Side-chain swaps in a minibinder against a four helix bundle protein

The target was a four helix bundle protein from the Microgenomates group.

Target sequence: MNSFDKLKAWQEAHKLVVMIYKVTTSFPKHEMYRLTDQLCRSASSIAAILVEGNSRGSRKEYIHFVFQARASLEELKYHLLLAKDLGYLDESLYNKLMAQVDLVGKLINGLLRYLKSSRNVQYPKSNI

Starting binder sequence: MDDDDDAVERAKEPEYAELRRLAGGEFADEVRRFFPASDLSRRRQLRLLRHAVRIARRRARRR

Co-folded model of the target and the binder:
Amino acid sequence: MNSFDKLKAWQEAHKLVVMIYKVTTSFPKHEMYRLTDQLCRSASSIAAILVEGNSRGSRKEYIHFVFQARASLEELKYHLLLAKDLGYLDESLYNKLMAQVDLVGKLINGLLRYLKSSRNVQYPKSNI
Amino acid sequence: MDDDDDAVERAKEPEYAELRRLAGGEFADEVRRFFPASDLSRRRQLRLLRHAVRIARRRARRR
Repeated sequence: MNSFDKLKAWQEAHKLVVMIYKVTTSFPKHEMYRLTDQLCRSASSIAAILVEGNSRGSRKEYIHFVFQARASLEELKYHLLLAKDLGYLDESLYNKLMAQVDLVGKLINGLLRYLKSSRNVQYPKSNI
Repeated sequence: MDDDDDAVERAKEPEYAELRRLAGGEFADEVRRFFPASDLSRRRQLRLLRHAVRIARRRARRR
């Protein structure tokens, strides 16, 4: 297991974080600050939790953090739905963001499958 | 036991009703459909639902 910046799931989650921050920059501040805060927090948590999980010394702990990153992705999906349906995010931009969300979701699930494998993959190496 | 989960699910019903009142039935129904398809815990679902109601209230007051 390498540093977190070589982890594909992290790389795509990081791109998603940047996309969310850029999109929310254009939101009306006085109407949207709470939703902007939740969008940014949910997105940032995905990447941060993957970094923390990757640093753990056991496969069991790493899996636990990857599940938590998936939950943060679901929270992000929820807040994106709110932004679209409340009229703050047009359909075209929503679909573009959801495409990146779906890619991150696939990579997170692939990472979980890899970590849960009974093959000779014991745990992520936290002190490499 | 299922009693704690049942209590959380019951606590959602006033929140869905408020969301329906504030933001419309179609939106409230879409939010209700989201949570069973998600991998979120029932407590986390309730927290997120309460967040949506808070946002909808603030939006309604500013109109």

All structures and binding effects described here were computed rather than measured, and may not hold in reality.

The first design carried F34Y, in helix 2 of the binder. The starting sequence, which served as the template, had no reliable placement on the target, so Phe34 had no assignable partners. The swap was computed to be unfavorable. Adding a hydroxyl left the placement just as uncertain, with no contacts to explain the result.

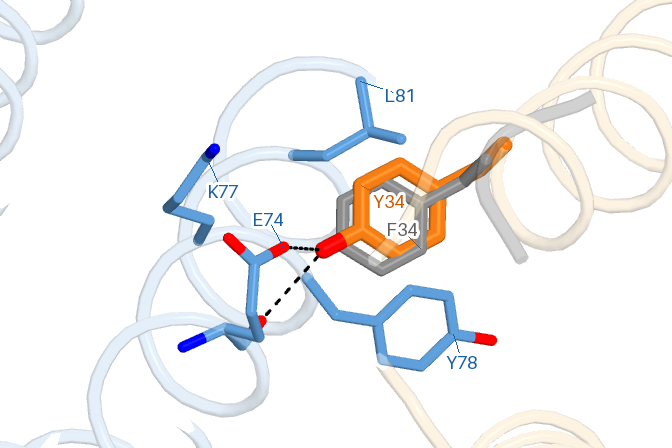
F34Y is shown near target Lys77, Tyr78 and Leu81, with the old side chain in gray, the new one in orange and target residues in blue. In every panel, a dashed line is a polar contact in that particular model; the text counts only contacts that most of the models share.

The second design combined F27R and F34W, replacing two helix 2 phenylalanines that had no defined contacts. The pair was predicted to destabilize the complex. The binder still lacked a settled position, so the cause remained unclear and the template was kept.

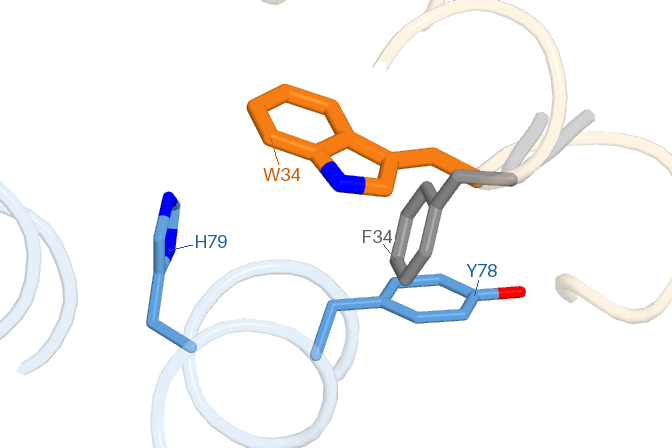
F34W is shown near target Tyr78 and His79, with the old binder superimposed on the new pose.

In helix 3, H51F exchanged the binder's polar His51, also without established partners, for a nonpolar ring. This was predicted to stabilize the complex greatly, and the design became the template. The binder now took up a defined position, with its Phe51 against target Arg34, Leu35, Gln38, His79 and Leu82. The two leucines and the carbon-rich parts of their neighbors probably formed a site better suited to phenylalanine than to histidine, which is costlier to remove from water.

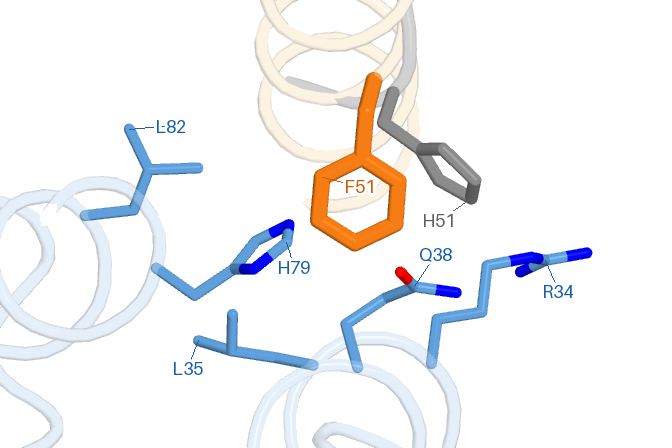
H51F is shown among target Arg34, Leu35, Gln38, His79 and Leu82.

Next came L40T with I55T. In the template, the binder's loop residue Leu40 rested on target Ala71 and Glu74, while Ile55 in helix 3 only grazed target Arg34 and Leu86. The computed effect was strongly unfavorable, and the binder could no longer be placed reliably. Threonine is smaller and more polar than either original residue, so lost nonpolar contact was a plausible cause, although the two swaps could not be judged separately.

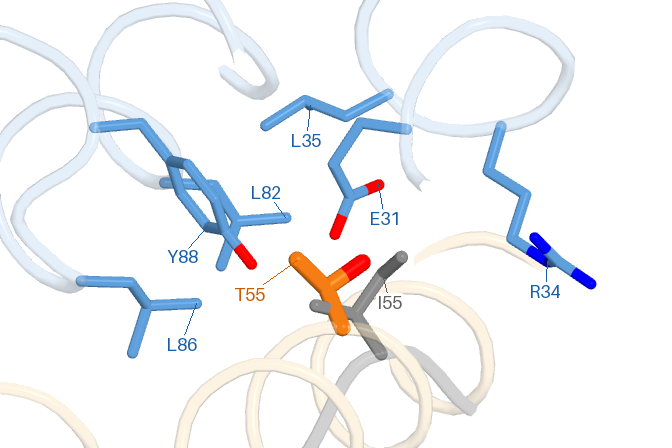
I55T is shown with target residues including Arg34, Leu35, Leu82 and Leu86.

Another design introduced two histidines, F34H and R59H. Binder Phe34 had lain against target Lys77, Tyr78 and Leu81. Binder Arg59, in helix 3, had touched target Leu86 and Tyr88, hydrogen bonding to the Leu86 backbone and to Tyr88. Together the swaps were predicted to destabilize the complex severely. No dependable arrangement remained. Histidine offers neither the hydrophobicity of phenylalanine nor the reach of arginine, and either shortfall could have mattered.

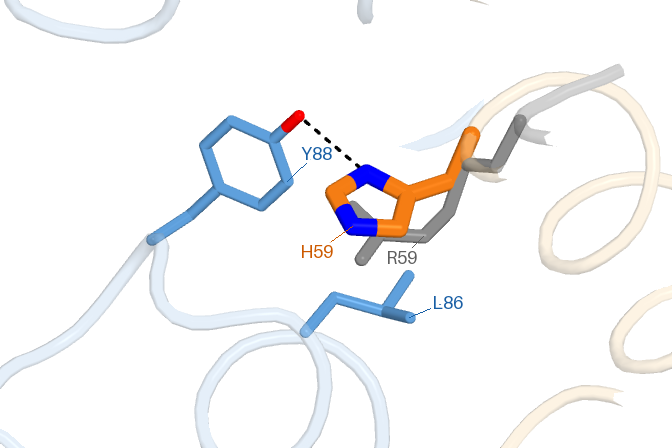
R59H is shown beside target Leu86 and Tyr88.

R58D and R59Y changed adjacent arginines in binder helix 3. Arg58 had sat close to the like charge of target Arg34, and Arg59 had made its hydrogen bonds to target Leu86 and Tyr88. The combination was computed to be highly unfavorable, and the binder's position became uncertain. Aspartate should have relieved the repulsion, which suggested that losing the Arg59 contacts outweighed any benefit. Aspartate is also a poor helix former, however, and may have contributed.

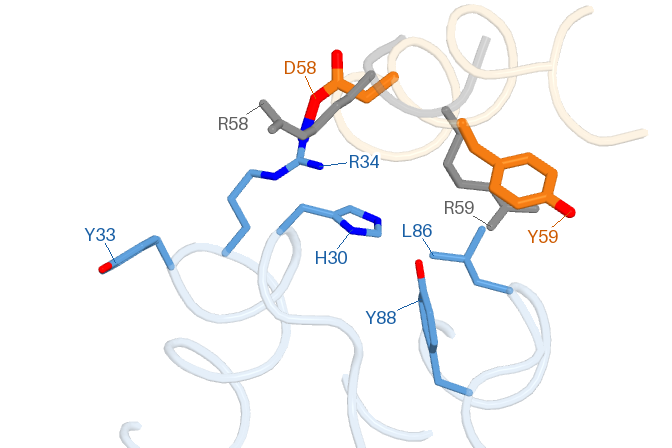
R58D and R59Y are shown with target His30, Tyr33, Arg34, Leu86 and Tyr88.

The following design paired E30K with L49I. Binder Glu30, in helix 2, had touched target Leu81 while lying near the negative charge of target Asp85. Binder Leu49, in helix 3, had made only glancing contact with target Tyr78. These swaps were predicted to stabilize the complex, and both joined H51F in the template. The new Lys30 lay against target Asp85 and formed a salt bridge with it, although it also approached the positive target Lys84. Binder Ile49 remained marginal, and binder Leu40 gained contact with target Glu75. Turning a repulsion into an attraction was the likeliest explanation, but E30K was not tested alone.

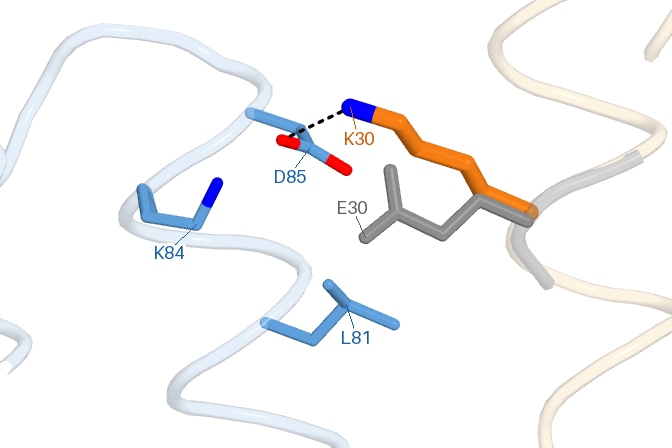
E30K is shown with target Leu81, Lys84 and Asp85.

L40K placed a positive charge in the binder loop, where Leu40 now covered target Ala71, Glu74 and Glu75. A large destabilization was predicted. Despite the two nearby glutamates, the lysine design had no well-defined position on the target. This suggested that the spot rewarded nonpolar packing against the alanine and the glutamate stems more than a complementary charge.

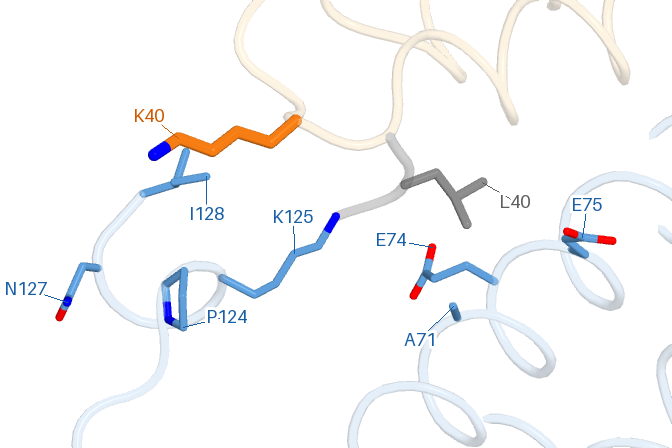
L40K is shown superimposed on the earlier design's pose, near target residues including Ala71, Glu74 and Glu75.

F51S put a small polar side chain where the binder's ring had met target Arg34, Leu35, Gln38, His79 and Leu82. The swap was computed to be very unfavorable. Ser51 made a hydrogen bond to target His79 but kept none of the ring's packing. Elsewhere, binder Ile55 gained contact with target Leu35, binder Leu40 lost target Glu75, and binder Arg59 lost its hydrogen bond to target Tyr88. A polar bond apparently could not compensate for leaving the site largely unfilled.

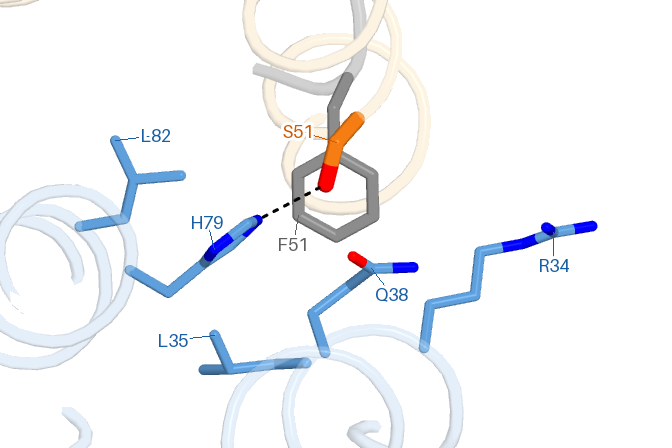
F51S is shown among target Arg34, Leu35, Gln38, His79 and Leu82.

F51M replaced the same ring, with the same target partners, by a flexible nonpolar chain. It was predicted to destabilize the complex markedly. Met51 touched target Arg34 and Gln38 but missed Leu35, His79 and Leu82, while binder Ile55 again met target Leu35. Taken with histidine and serine, this implied that the site needed both the breadth and the nonpolar character of a phenyl ring.

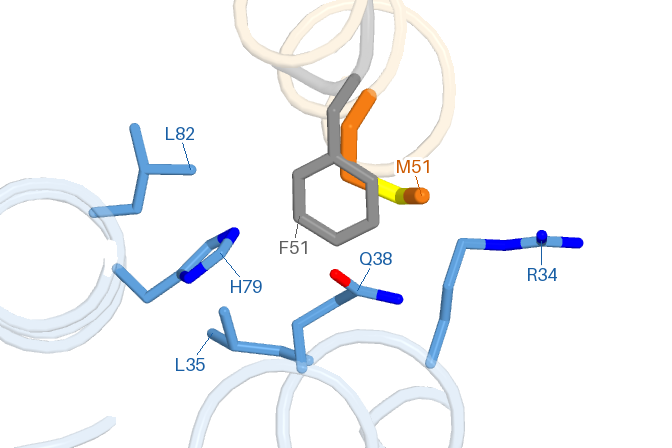
F51M is shown with target Arg34, Leu35, Gln38, His79 and Leu82.

L48F enlarged a residue about one turn earlier in binder helix 3. Leu48 had nestled against target Glu75 and Tyr78, with its backbone hydrogen bonded to that tyrosine. The prediction was strongly unfavorable, and the binder lost its defined placement. Since phenylalanine is also hydrophobic, the difficulty probably lay in its size or shape.

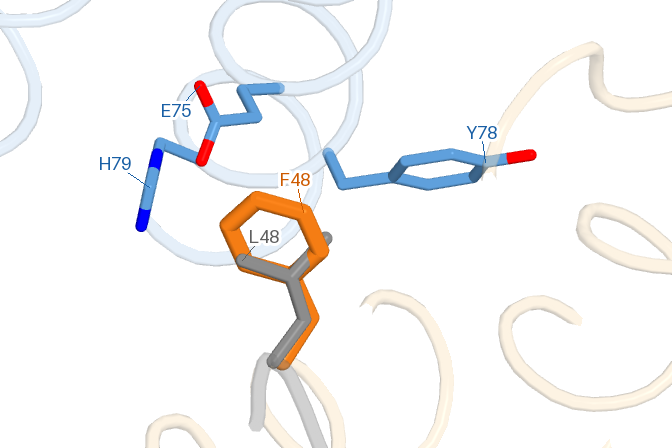
L48F is shown near target Glu75, Tyr78 and His79.

With F34I, a branched aliphatic chain replaced the helix 2 ring that lay on target Lys77 and Tyr78 in the current template. The complex was predicted to be greatly destabilized. No trustworthy contacts could be assigned afterward. Isoleucine may have lacked the reach and flat face needed to cover the lysine stem and the tyrosine ring.

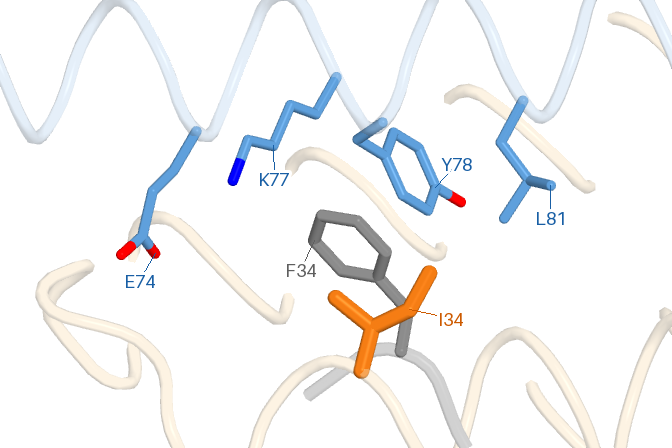
F34I is shown with target Glu74, Lys77, Tyr78 and Leu81.

D39P and R44F were then introduced together. Asp39, in the binder loop, had formed a salt bridge with target Arg70, and Arg44, in binder helix 3, had formed one with target Glu75. This design was computed to be far less favorable than the template, and its position on the target was unresolved. Neither replacement could pair with a charge, which offered a likely reason, though proline might also have reshaped the loop.

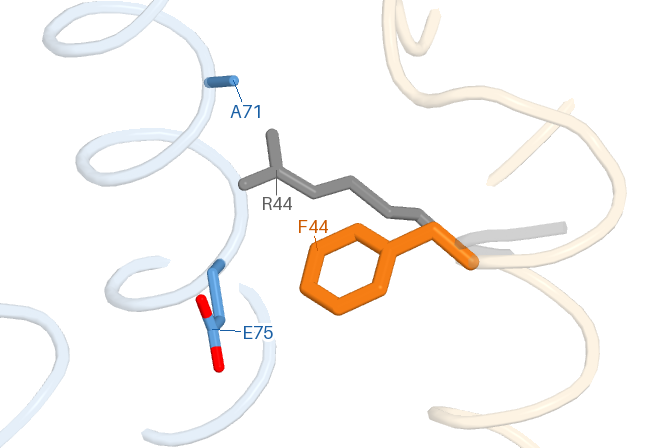
R44F is shown beside target Ala71 and Glu75.

L48H and I55V both fell in binder helix 3, where Leu48 had pressed on target Glu75 and Tyr78, and Ile55 had just brushed target Arg34 and Leu86. The two were predicted to destabilize the complex substantially, and no clear binding mode emerged. A polar ring at the more closely packed position 48 seemed the likelier cause, but the shortening at position 55 could not be excluded.

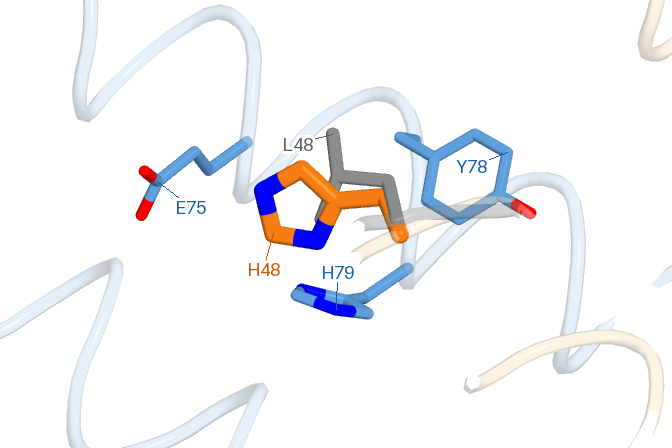
L48H is shown with target Glu75, Tyr78 and His79.

F34Y reappeared alongside L48A. Both original binder residues had touched target Tyr78, with Phe34 also meeting target Lys77 and Leu48 meeting target Glu75. The computed outcome was highly unfavorable. The binder had no reliable position, perhaps because alanine removed much of the packing around Tyr78. The added hydroxyl may also have cost something, as F34Y alone had been predicted to do in the starting binder.

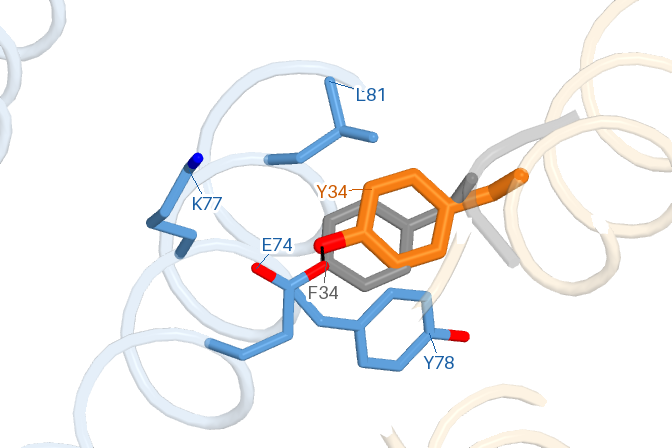
F34Y is shown near target Glu74, Lys77, Tyr78 and Leu81.

A23E and R58E added two glutamates to the binder. Ala23, in helix 1, had made no consistent contact, while Arg58 still faced the like charge of target Arg34. The pair was computed to be favorable and was carried into the template. Glu23 lay against target Leu86, and Glu58 both touched target Arg34 and formed a salt bridge with it. Binder Ile55 also settled against that arginine. The charge reversal probably helped, although its share could not be separated from that of A23E. Unlike the earlier design with R58D, this one kept Arg59 and used a longer acid that is better suited to helices.

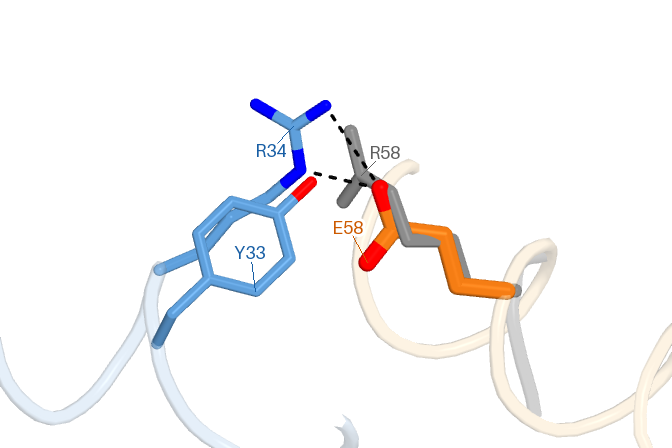
R58E is shown beside target Tyr33 and Arg34.

D39P was next combined with L48R. Binder Asp39 had paired with target Arg70, and binder Leu48 had rested on target Glu75 and Tyr78. The swaps were predicted to destabilize the complex greatly. Pro39 touched target Glu74, but the salt bridge was gone. Arg48 kept the leucine's partners and its backbone hydrogen bond, and added a hydrogen bond to target His79, so its contacts did not explain the result. The lost ion pair, a stiffened loop or the cost of partly burying arginine could each have been responsible.

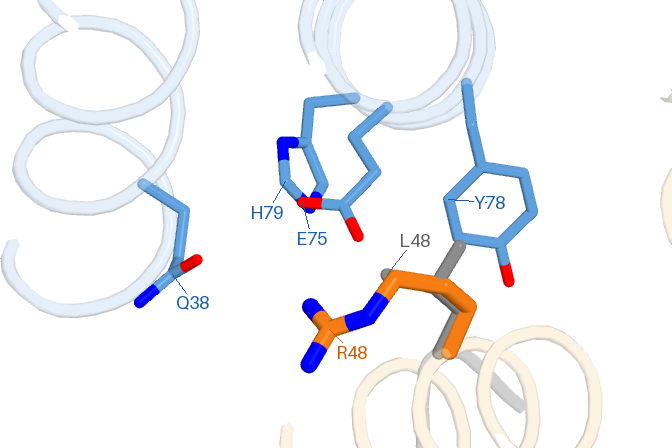
L48R is shown with target Gln38, Glu75, Tyr78 and His79.

The best design overall carried A23E, E30K, L49I, H51F and R58E. Its complex was computed to be far more favorable than that of the starting binder, and its interface was predicted with confidence.

Final binder sequence: MDDDDDAVERAKEPEYAELRRLEGGEFADKVRRFFPASDLSRRRQLRLIRFAVRIARERARRR

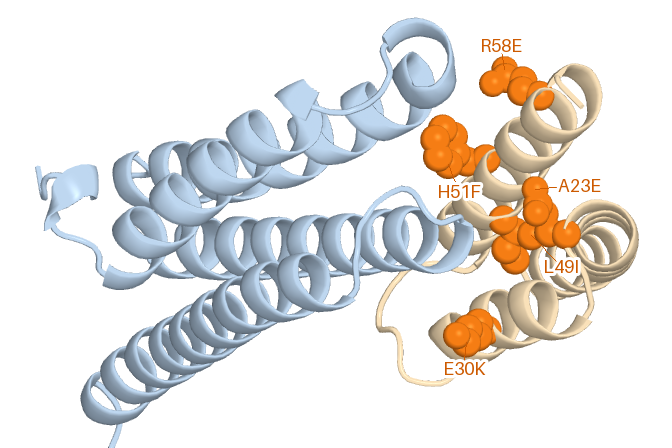
The whole final complex is shown with the target in pale blue, the binder in pale orange and the side chains that differ from the start as orange spheres.

Above all, the predictions favored phenylalanine at binder position 51, against target Arg34, Leu35, Gln38, His79 and Leu82. They also favored binder Phe34 and Leu48 around target Tyr78, and binder Leu40 over target Ala71, Glu74 and Glu75. Every design that replaced one of these four was computed to be unfavorable, even when the substitute was hydrophobic, so changes of shape appeared as risky as added polarity.

Around that core, the predictions favored complementary charges, though the evidence came from paired swaps: binder Lys30 with target Asp85, binder Glu58 with target Arg34, binder Asp39 with target Arg70, and binder Arg44 with target Glu75. They likewise favored keeping a long hydrogen bond donor, binder Arg59, beside target Leu86 and Tyr88. On the same evidence, the things to avoid were like charges at binder positions 30 and 58 and swaps that gave up these established polar contacts.